# Designing a minibinder for an HTH cro/C1-type domain-containing protein

The target was an HTH cro/C1-type domain-containing protein from unclassified Porticoccaceae.

Target sequence: MTTKLSRKSSKNPSQKQSKKPSKMTTAGQALLDDVLAIKAGASAKTWSPEQLLVISVRKELHKTQPAFAKLLGIPVGTLRDWEQGRKQPDSAAVTLIKVAQRHPQVLEQLVA

Starting binder: SDEAIEEILAILESKGFSPEEIKDFKEIIKEFAKEFGSEEFAEELKEIIKTSSAKELEKIMKFLRIQYLLMQ

Structure prediction before any mutation:
Amino acid sequence: MTTKLSRKSSKNPSQKQSKKPSKMTTAGQALLDDVLAIKAGASAKTWSPEQLLVISVRKELHKTQPAFAKLLGIPVGTLRDWEQGRKQPDSAAVTLIKVAQRHPQVLEQLVA
Amino acid sequence: SDEAIEEILAILESKGFSPEEIKDFKEIIKEFAKEFGSEEFAEELKEIIKTSSAKELEKIMKFLRIQYLLMQ
């Protein structure tokens, strides 16, 4: 008679800032649990140095993927492929990313 | 605390990590300790690092660097 209406909204993290003063946050504990998994041999994901470079420079410049792709003069799909590790930037692209890191204003003027 | 962080760095040095890698990791640990609310993060990470091989530490440091970059 009762049916399967499971229209339950159960994705609400109660934003309760209880006074847990010196205790590590839940996010910090989750991060340490991931570190332990990595140590135990979890090898689900590896990151190449080029992938890290691309992501780190974009974040350092505070740009979205479309904005960074525009700054580099490349298609956004190419940038996404680099960040996800599906493709590798060639040496000229790596050099361009390093220029963006050290002298972003030069590239910004060219894109204007 | 600073003491746990310094112990971590000494372990990394003894395992042969370069000064540049150690300097980068120091900043990463400091920011995570601030973000996650105390010296307990650094103390627990220290205990994990104390029992880790250099190969395990390479993986751990890479993982934490990626998480740090995503947090920025």
């Amino acid at each position: 008679m009762t049916t399967k209406l499971s229209r339950k909204s159960s994705k609400n993290p109660s934003q309760k800032q209880s006074k847990k003063p010196s205790k590590m946050t839940t996010a910090g504990q989750a991060l340490l649990d991931d570190v332990l998994a990595i140590k135990a041999g979890a090898s689900a994901k590896t990151w190449s140095p080029e992938q890290l470079l691309v992501i780190s420079v974009r974040k350092e410049l505070h740009k979205t993927q479309p904005a960074f792709a525009k700054l580099l003069g490349i298609p956004v799909g190419t940038l996404r492929d680099w960040e996800q590790g599906r493709k590798q930037p060639d040496s000229a692209a790596v050099t361009l990313i390093k220029v963006a890191q050290r002298h972003p204003q030069v590239l910004e003027q060219l894109v204007a | 605390s600073d003491e746990a962080i310094e112990e971590i760095l000494a372990i990394l040095e003894s395992k042969g990590f370069s000064p540049e890698e150690i300097k980068d990791f120091k900043e990463i640990i400091k920011e995570f300790a601030k973000e996650f609310g105390s010296e307990e993060f650094a103390e627990e990470l220290k205990e994990i690092i104390k029992t880790s091989s250099a190969k395990e530490l390479e993986k751990i440091m890479k993982f934490l660097r990626i998480q740090y970059l995503l947090m920025q």

All structures and binding outcomes described here were computed predictions, not measurements.

## The middle of binder helix 4

The first candidate carried K59Q, replacing a helix 4 lysine that lay against target I38. With this swap, the predicted complex seemed far more tightly bound. Q59 rested on target W47, while binder E56 gained a salt bridge to target K39 and binder F63 reached target T46. A shorter, neutral side chain may have helped the helix settle beside the tryptophan. K59Q entered the baseline, the design on which subsequent candidates were built.

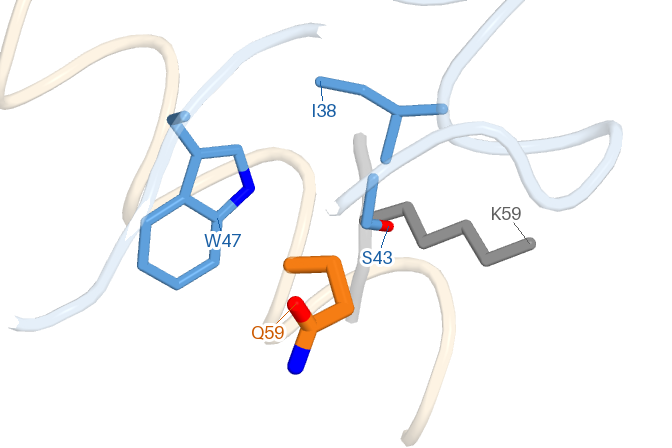
K59Q beside target I38, S43 and W47, with the old side chain gray, the new one orange and target residues blue. In every panel, a dashed line is a polar contact in that particular model; the discussion ignores those that don't recur across predictions.

I66Y replaced an isoleucine touching target W47, Q51 and L52. Judged against the baseline, this variant's predicted hold was far looser. Y66 reached target I55 and hydrogen-bonded to the backbone of target E83, but binder Q59 and K62 lost contact with target W47. The large ring probably displaced its neighbors, and I66 stayed.

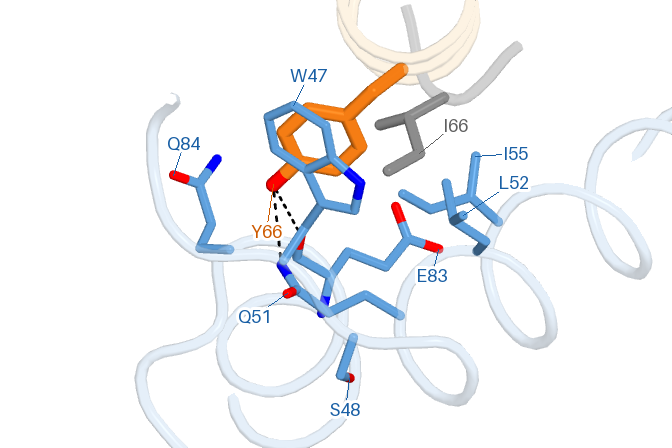
I66Y among target W47, S48, Q51, L52, I55, E83 and Q84.

F63A removed a ring that spanned target L31, D34, V35, I38, T46 and W47. Introducing it brought a decline in predicted binding. A63 touched only target W47. A methyl group presumably left too much of this largely hydrophobic surface uncovered, and the swap was dropped.

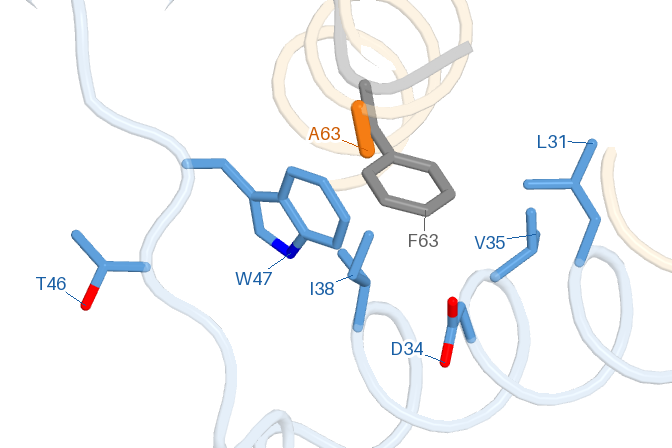
F63A with target L31, D34, V35, I38, T46 and W47.

As for K62P, which replaced a lysine lying against target W47 and L52, the binder ended up binding better in the prediction. P62 kept the tryptophan contact, and the backbone of binder Q59 gained a hydrogen bond to that same residue, although the E56 salt bridge was lost. Proline often disrupts helices, but here its nonpolar ring apparently suited the tryptophan. K62P joined the baseline.

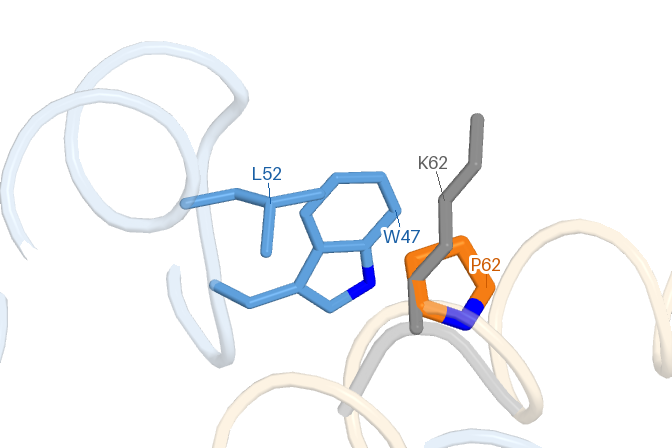
K62P beside target W47 and L52.

Q59W altered the residue whose backbone now bonded to target W47. With it, the modelled complex seemed more loosely bound. W59 preserved the bond and added side-chain contact with target W47, so the contacts did not explain the decline. Q59 was retained.

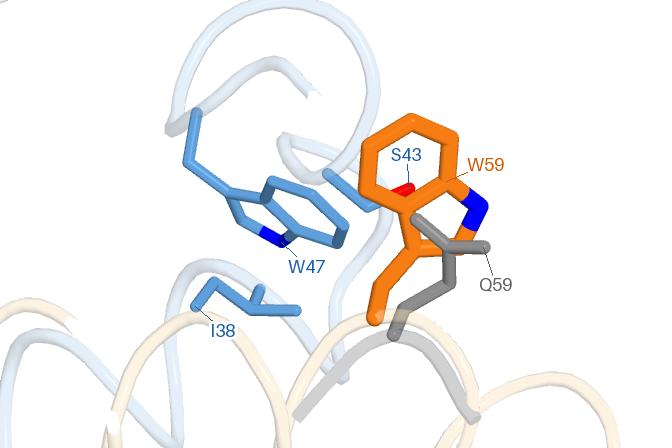
Q59W near target I38, S43 and W47.

## Binder helix 3 and the region around F63

E40W replaced a helix 3 glutamate that only grazed target S22, K23 and M24. Against the baseline, the variant's computed hold was neither firmer nor looser. W40 spread across target T25, G28, Q29 and L32, while binder F41 lost target M24 and binder I60 lost target I38. Gains and losses may have cancelled, and the baseline stood.

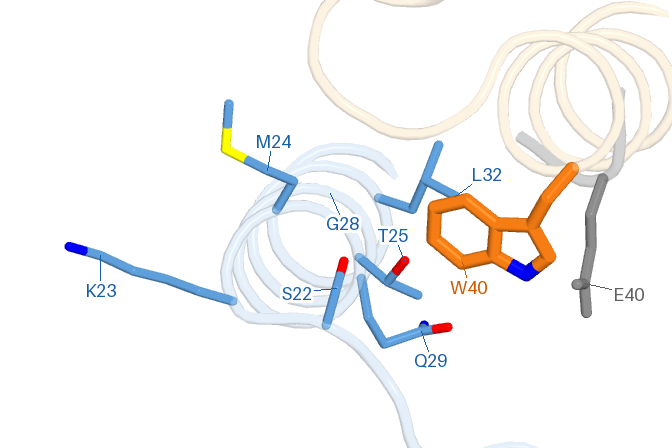
E40W with target S22, K23, M24, T25, G28, Q29 and L32.

The next candidate combined E44Y with F63A. Binder E44 had touched target M24 and L32, and F63 had covered target D34, V35, I38 and W47. The pair brought a decline in predicted binding. Y44 kept the glutamate's partners, whereas A63 again touched only target W47. The earlier result for F63A alone made it the likely cause, leaving the tyrosine's effect uncertain. Neither swap was kept.

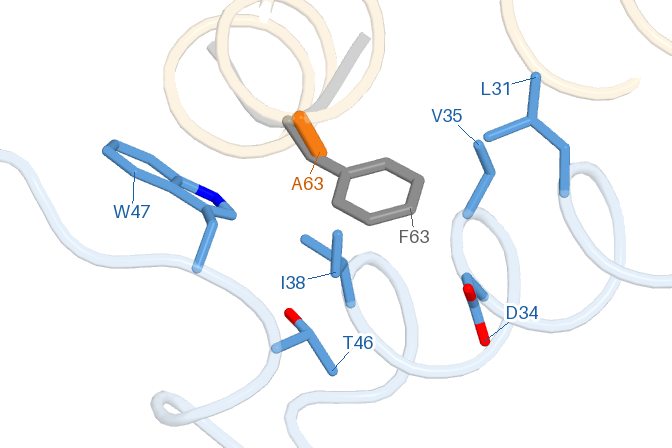
F63A beside target L31, D34, V35, I38, T46 and W47.

F63N and I66H together changed that same phenylalanine and the isoleucine touching target W47, Q51 and L52. The binder ended up binding far worse in the prediction and was set aside. It could not be placed reliably, so no new contacts could be assigned. Making both hydrophobic positions more polar plausibly undermined the interface, though their separate effects were unknown.

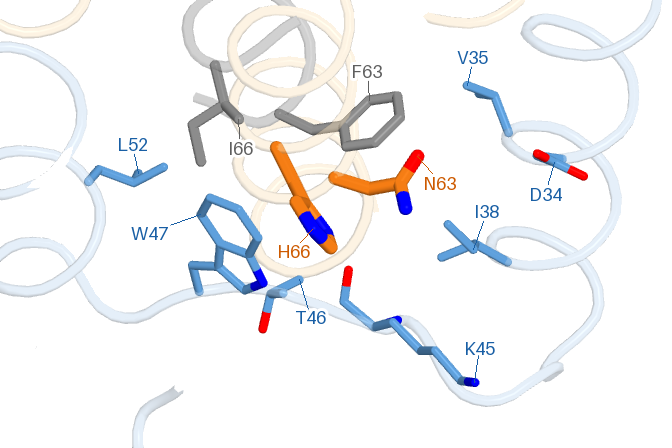
F63N and I66H with target D34, V35, I38, K45, T46, W47 and L52.

Another candidate paired I48Y, at a helix 3 residue touching target L32, V35 and L36, with F63I, at the ring covering target D34, V35, I38 and W47. With both, the predicted complex seemed far more loosely bound. Y48 lost target L32, I63 retained only target I38 and W47, and binder L64 lost target V35. Both replacements were hydrophobic, which suggested a problem of shape, but neither could be singled out. The baseline was unchanged.

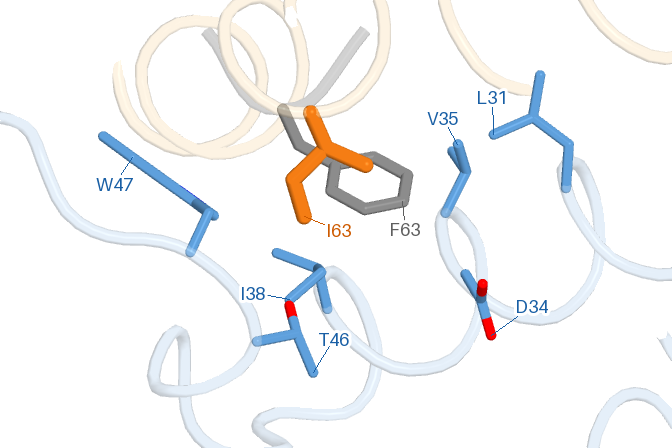
F63I near target L31, D34, V35, I38, T46 and W47.

## Binder position 62 and the junction of helices 2 and 3

P62I replaced the proline resting on target W47. Judged against the baseline, its predicted hold was about equally firm. I62 touched target W47, S48 and P49, and the salt bridge from binder E56 to target K39 returned. Another substantial nonpolar side chain could apparently do the proline's job, but P62 stayed.

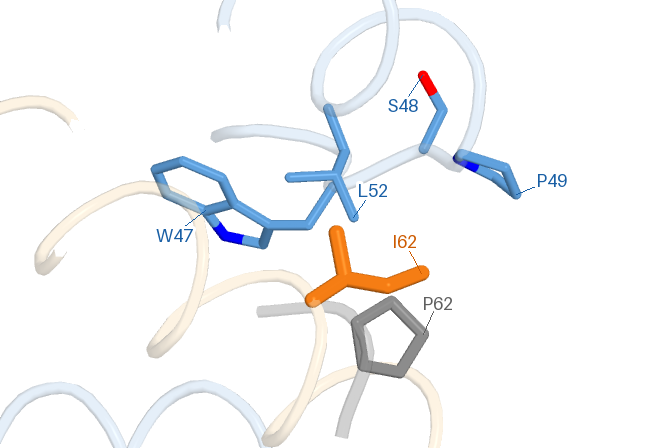
P62I with target W47, S48, P49 and L52.

P62E put an acid at the same contact with target W47. What followed was a large decline in predicted binding. E62 made only glancing contact with the tryptophan, and binder Q59 lost its backbone bond to it. A carboxylate was probably a poor cover for the aromatic surface, and the swap was discarded.

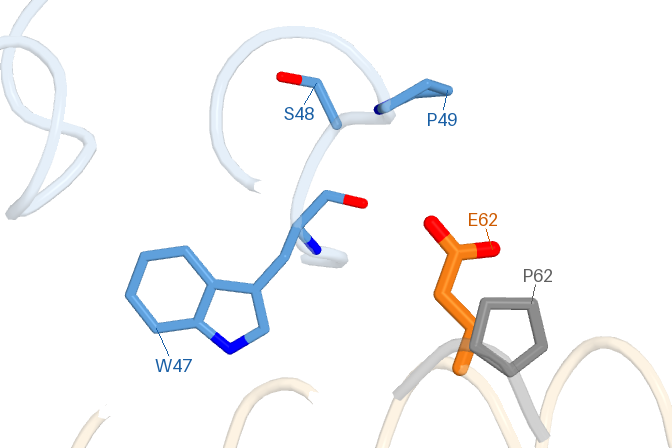
P62E near target W47, S48 and P49.

K34A and E44K came together. Binder K34, in helix 2, had no lasting target contact, while E44 lay against target M24 and L32. With this pair, the binder ended up binding better in the model. A34 also stayed clear of the target, K44 kept the glutamate's partners, and binder E40 gained a hydrogen bond to the backbone of target M24. Changed charges may have helped position helix 3, but neither swap was tested alone. Both entered the baseline.

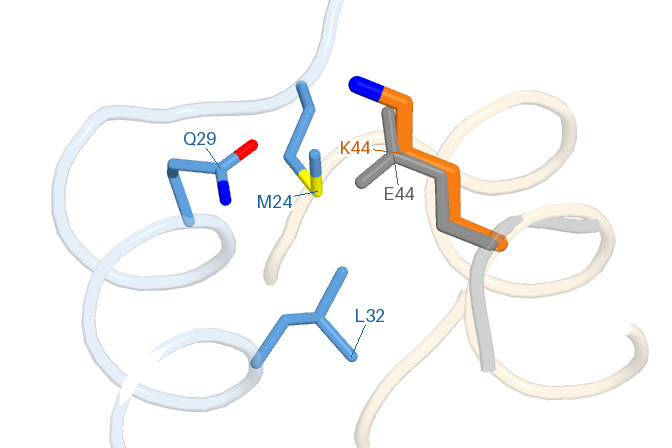
E44K beside target M24, Q29 and L32.

E40M replaced the glutamate that now touched target M24 and bonded to its backbone. With it, the predicted complex seemed about as tightly bound. M40 kept the contact without the hydrogen bond. Together with E40W, this suggested a tolerant position whose bond was dispensable. E40 remained.

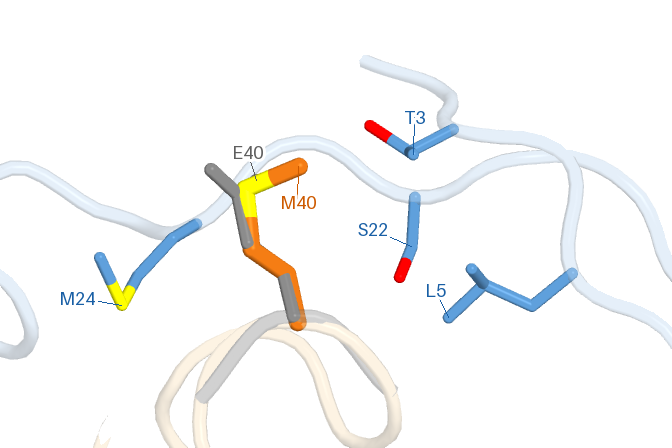
E40M near target T3, L5, S22 and M24, with the old binder laid onto the new pose.

## Along the length of binder helix 4

E56Y replaced a glutamate lying against target K39. Relative to the baseline, the variant's predicted hold was far looser. Y56 still touched that lysine, but binder Q59 lost the contact and hydrogen bond it had been making with target S43. Removing a negative charge beside the lysine, adding bulk, or both may have been responsible. E56 was kept.

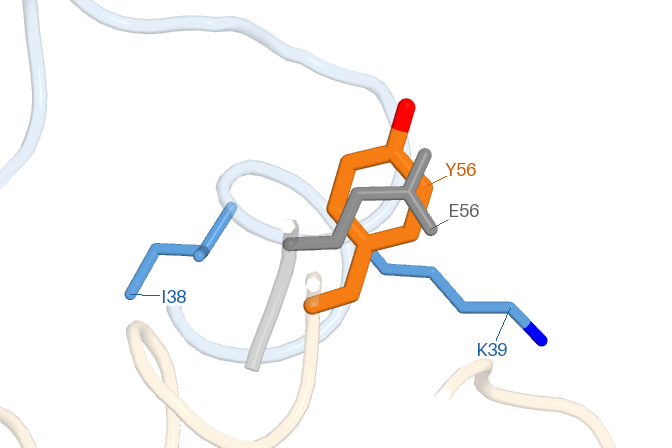
E56Y beside target I38 and K39.

Q59L and I60M changed the glutamine that met target S43 and W47 and the isoleucine that touched target V35 and I38. Introducing them gave a decline in modelled binding. L59 kept only the backbone bond to target W47, and M60 traded target I38 for K39. Leucine could not reproduce the side-chain hydrogen bond to the serine, though the methionine may also have contributed. Neither was carried forward.

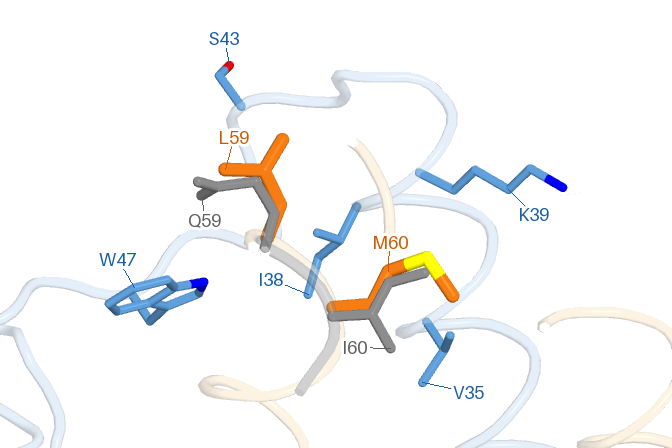
I60M and Q59L with target V35, I38, K39, S43 and W47.

As for P62A, which shrank the residue resting on target W47, the binder ended up binding far worse in the prediction. A62 made no persistent target contact. Alanine favors helices but was probably too small to cover the tryptophan as proline and isoleucine had. The baseline kept P62.

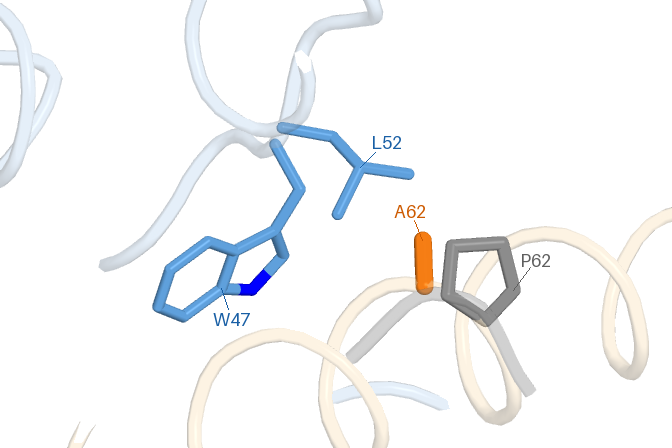
P62A near target W47 and L52.

I66Q replaced the isoleucine set against target W47, Q51 and L52. With it, the computed complex seemed far more loosely bound. Q66 hydrogen-bonded to the backbones of target K45 and W47, but binder Q59 lost its bonds to target S43 and W47. As with tyrosine, new hydrogen bonds apparently could not replace a compact hydrophobic fit, and I66 stayed.

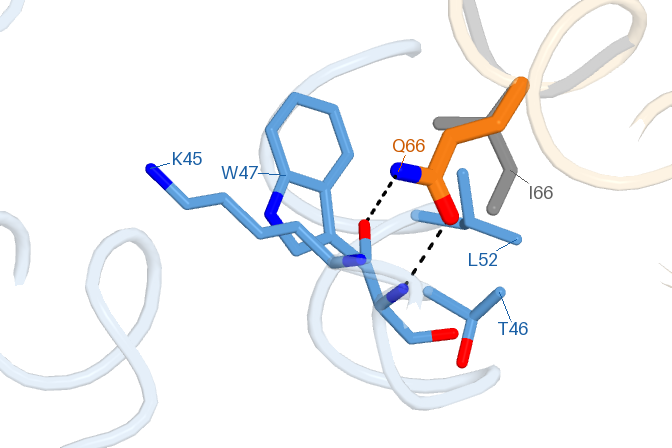
I66Q with target K45, T46, W47 and L52, the old binder laid onto the new pose.

F63L replaced the ring spanning target L31, D34, V35, I38, T46 and W47. Against the baseline, its predicted hold was neither firmer nor looser. L63 kept all these partners except target T46. Broad nonpolar coverage, which alanine and isoleucine had not provided, thus seemed more important than aromaticity. The baseline kept F63.

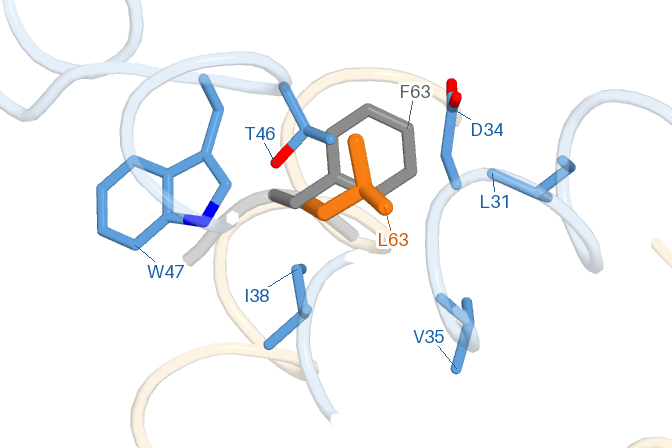
F63L among target L31, D34, V35, I38, T46 and W47.

P62V was combined with L69K. The proline had touched target W47, while the leucine had touched target I55, S56 and K59 and bonded through its backbone to that lysine. The pair brought a decline in predicted binding. V62 touched target P49 instead of W47, and K69 merely brushed target R102. Either loss of nonpolar contact could have contributed, and both swaps were dropped.

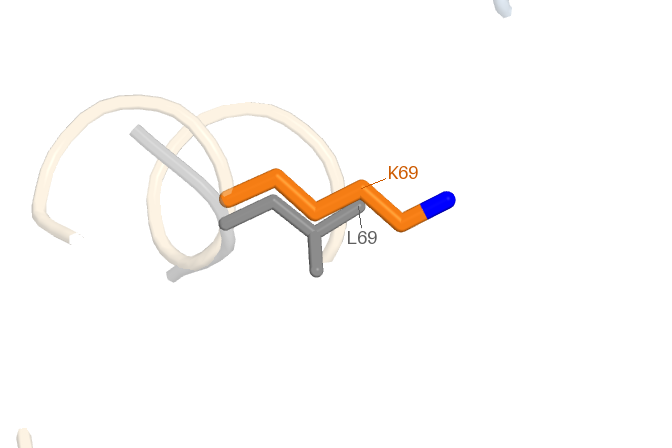
L69K with the old binder laid onto the new pose and no target residue close enough to be drawn.

## What the target wants from a binder

The best design carried K34A, E44K, K59Q and K62P. It was predicted to bind far better than the starting binder, with a confidently modelled interface.

Final binder: SDEAIEEILAILESKGFSPEEIKDFKEIIKEFAAEFGSEEFAEKLKEIIKTSSAKELEQIMPFLRIQYLLMQ

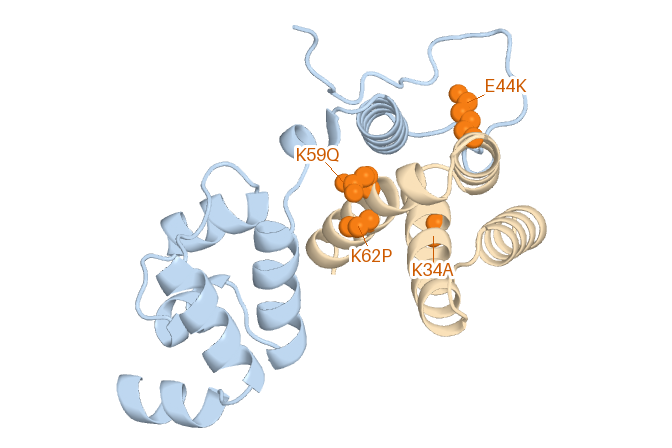
The whole final complex, with the target pale blue, the binder pale orange and side chains that differ from the start shown as orange spheres.

The predictions favored nonpolar cover of two neighboring target surfaces. The helical face bearing L31, L32, V35 and I38 was met by binder F32, F36, F41, L45, I48, I60 and L64, although none of these was varied alone. Binder position 63 linked that face to target W47 and did best with phenylalanine or leucine. Around the tryptophan, the predictions preferred proline or isoleucine at binder position 62 and isoleucine at 66.

Among polar binder residues, they favored glutamine at 59, near target S43 and W47, and glutamate at 56, beside target K39. Alanine at 34 and lysine at 44 were supported only as a pair, while position 40 tolerated very different side chains.

The predictions argued against alanine at binder position 62 or 63, glutamate at 62, tyrosine or glutamine at 66, and large aromatics at 56 or 59. Extra contacts or hydrogen bonds did not by themselves improve predicted binding, particularly when they came at the cost of the fit around target W47.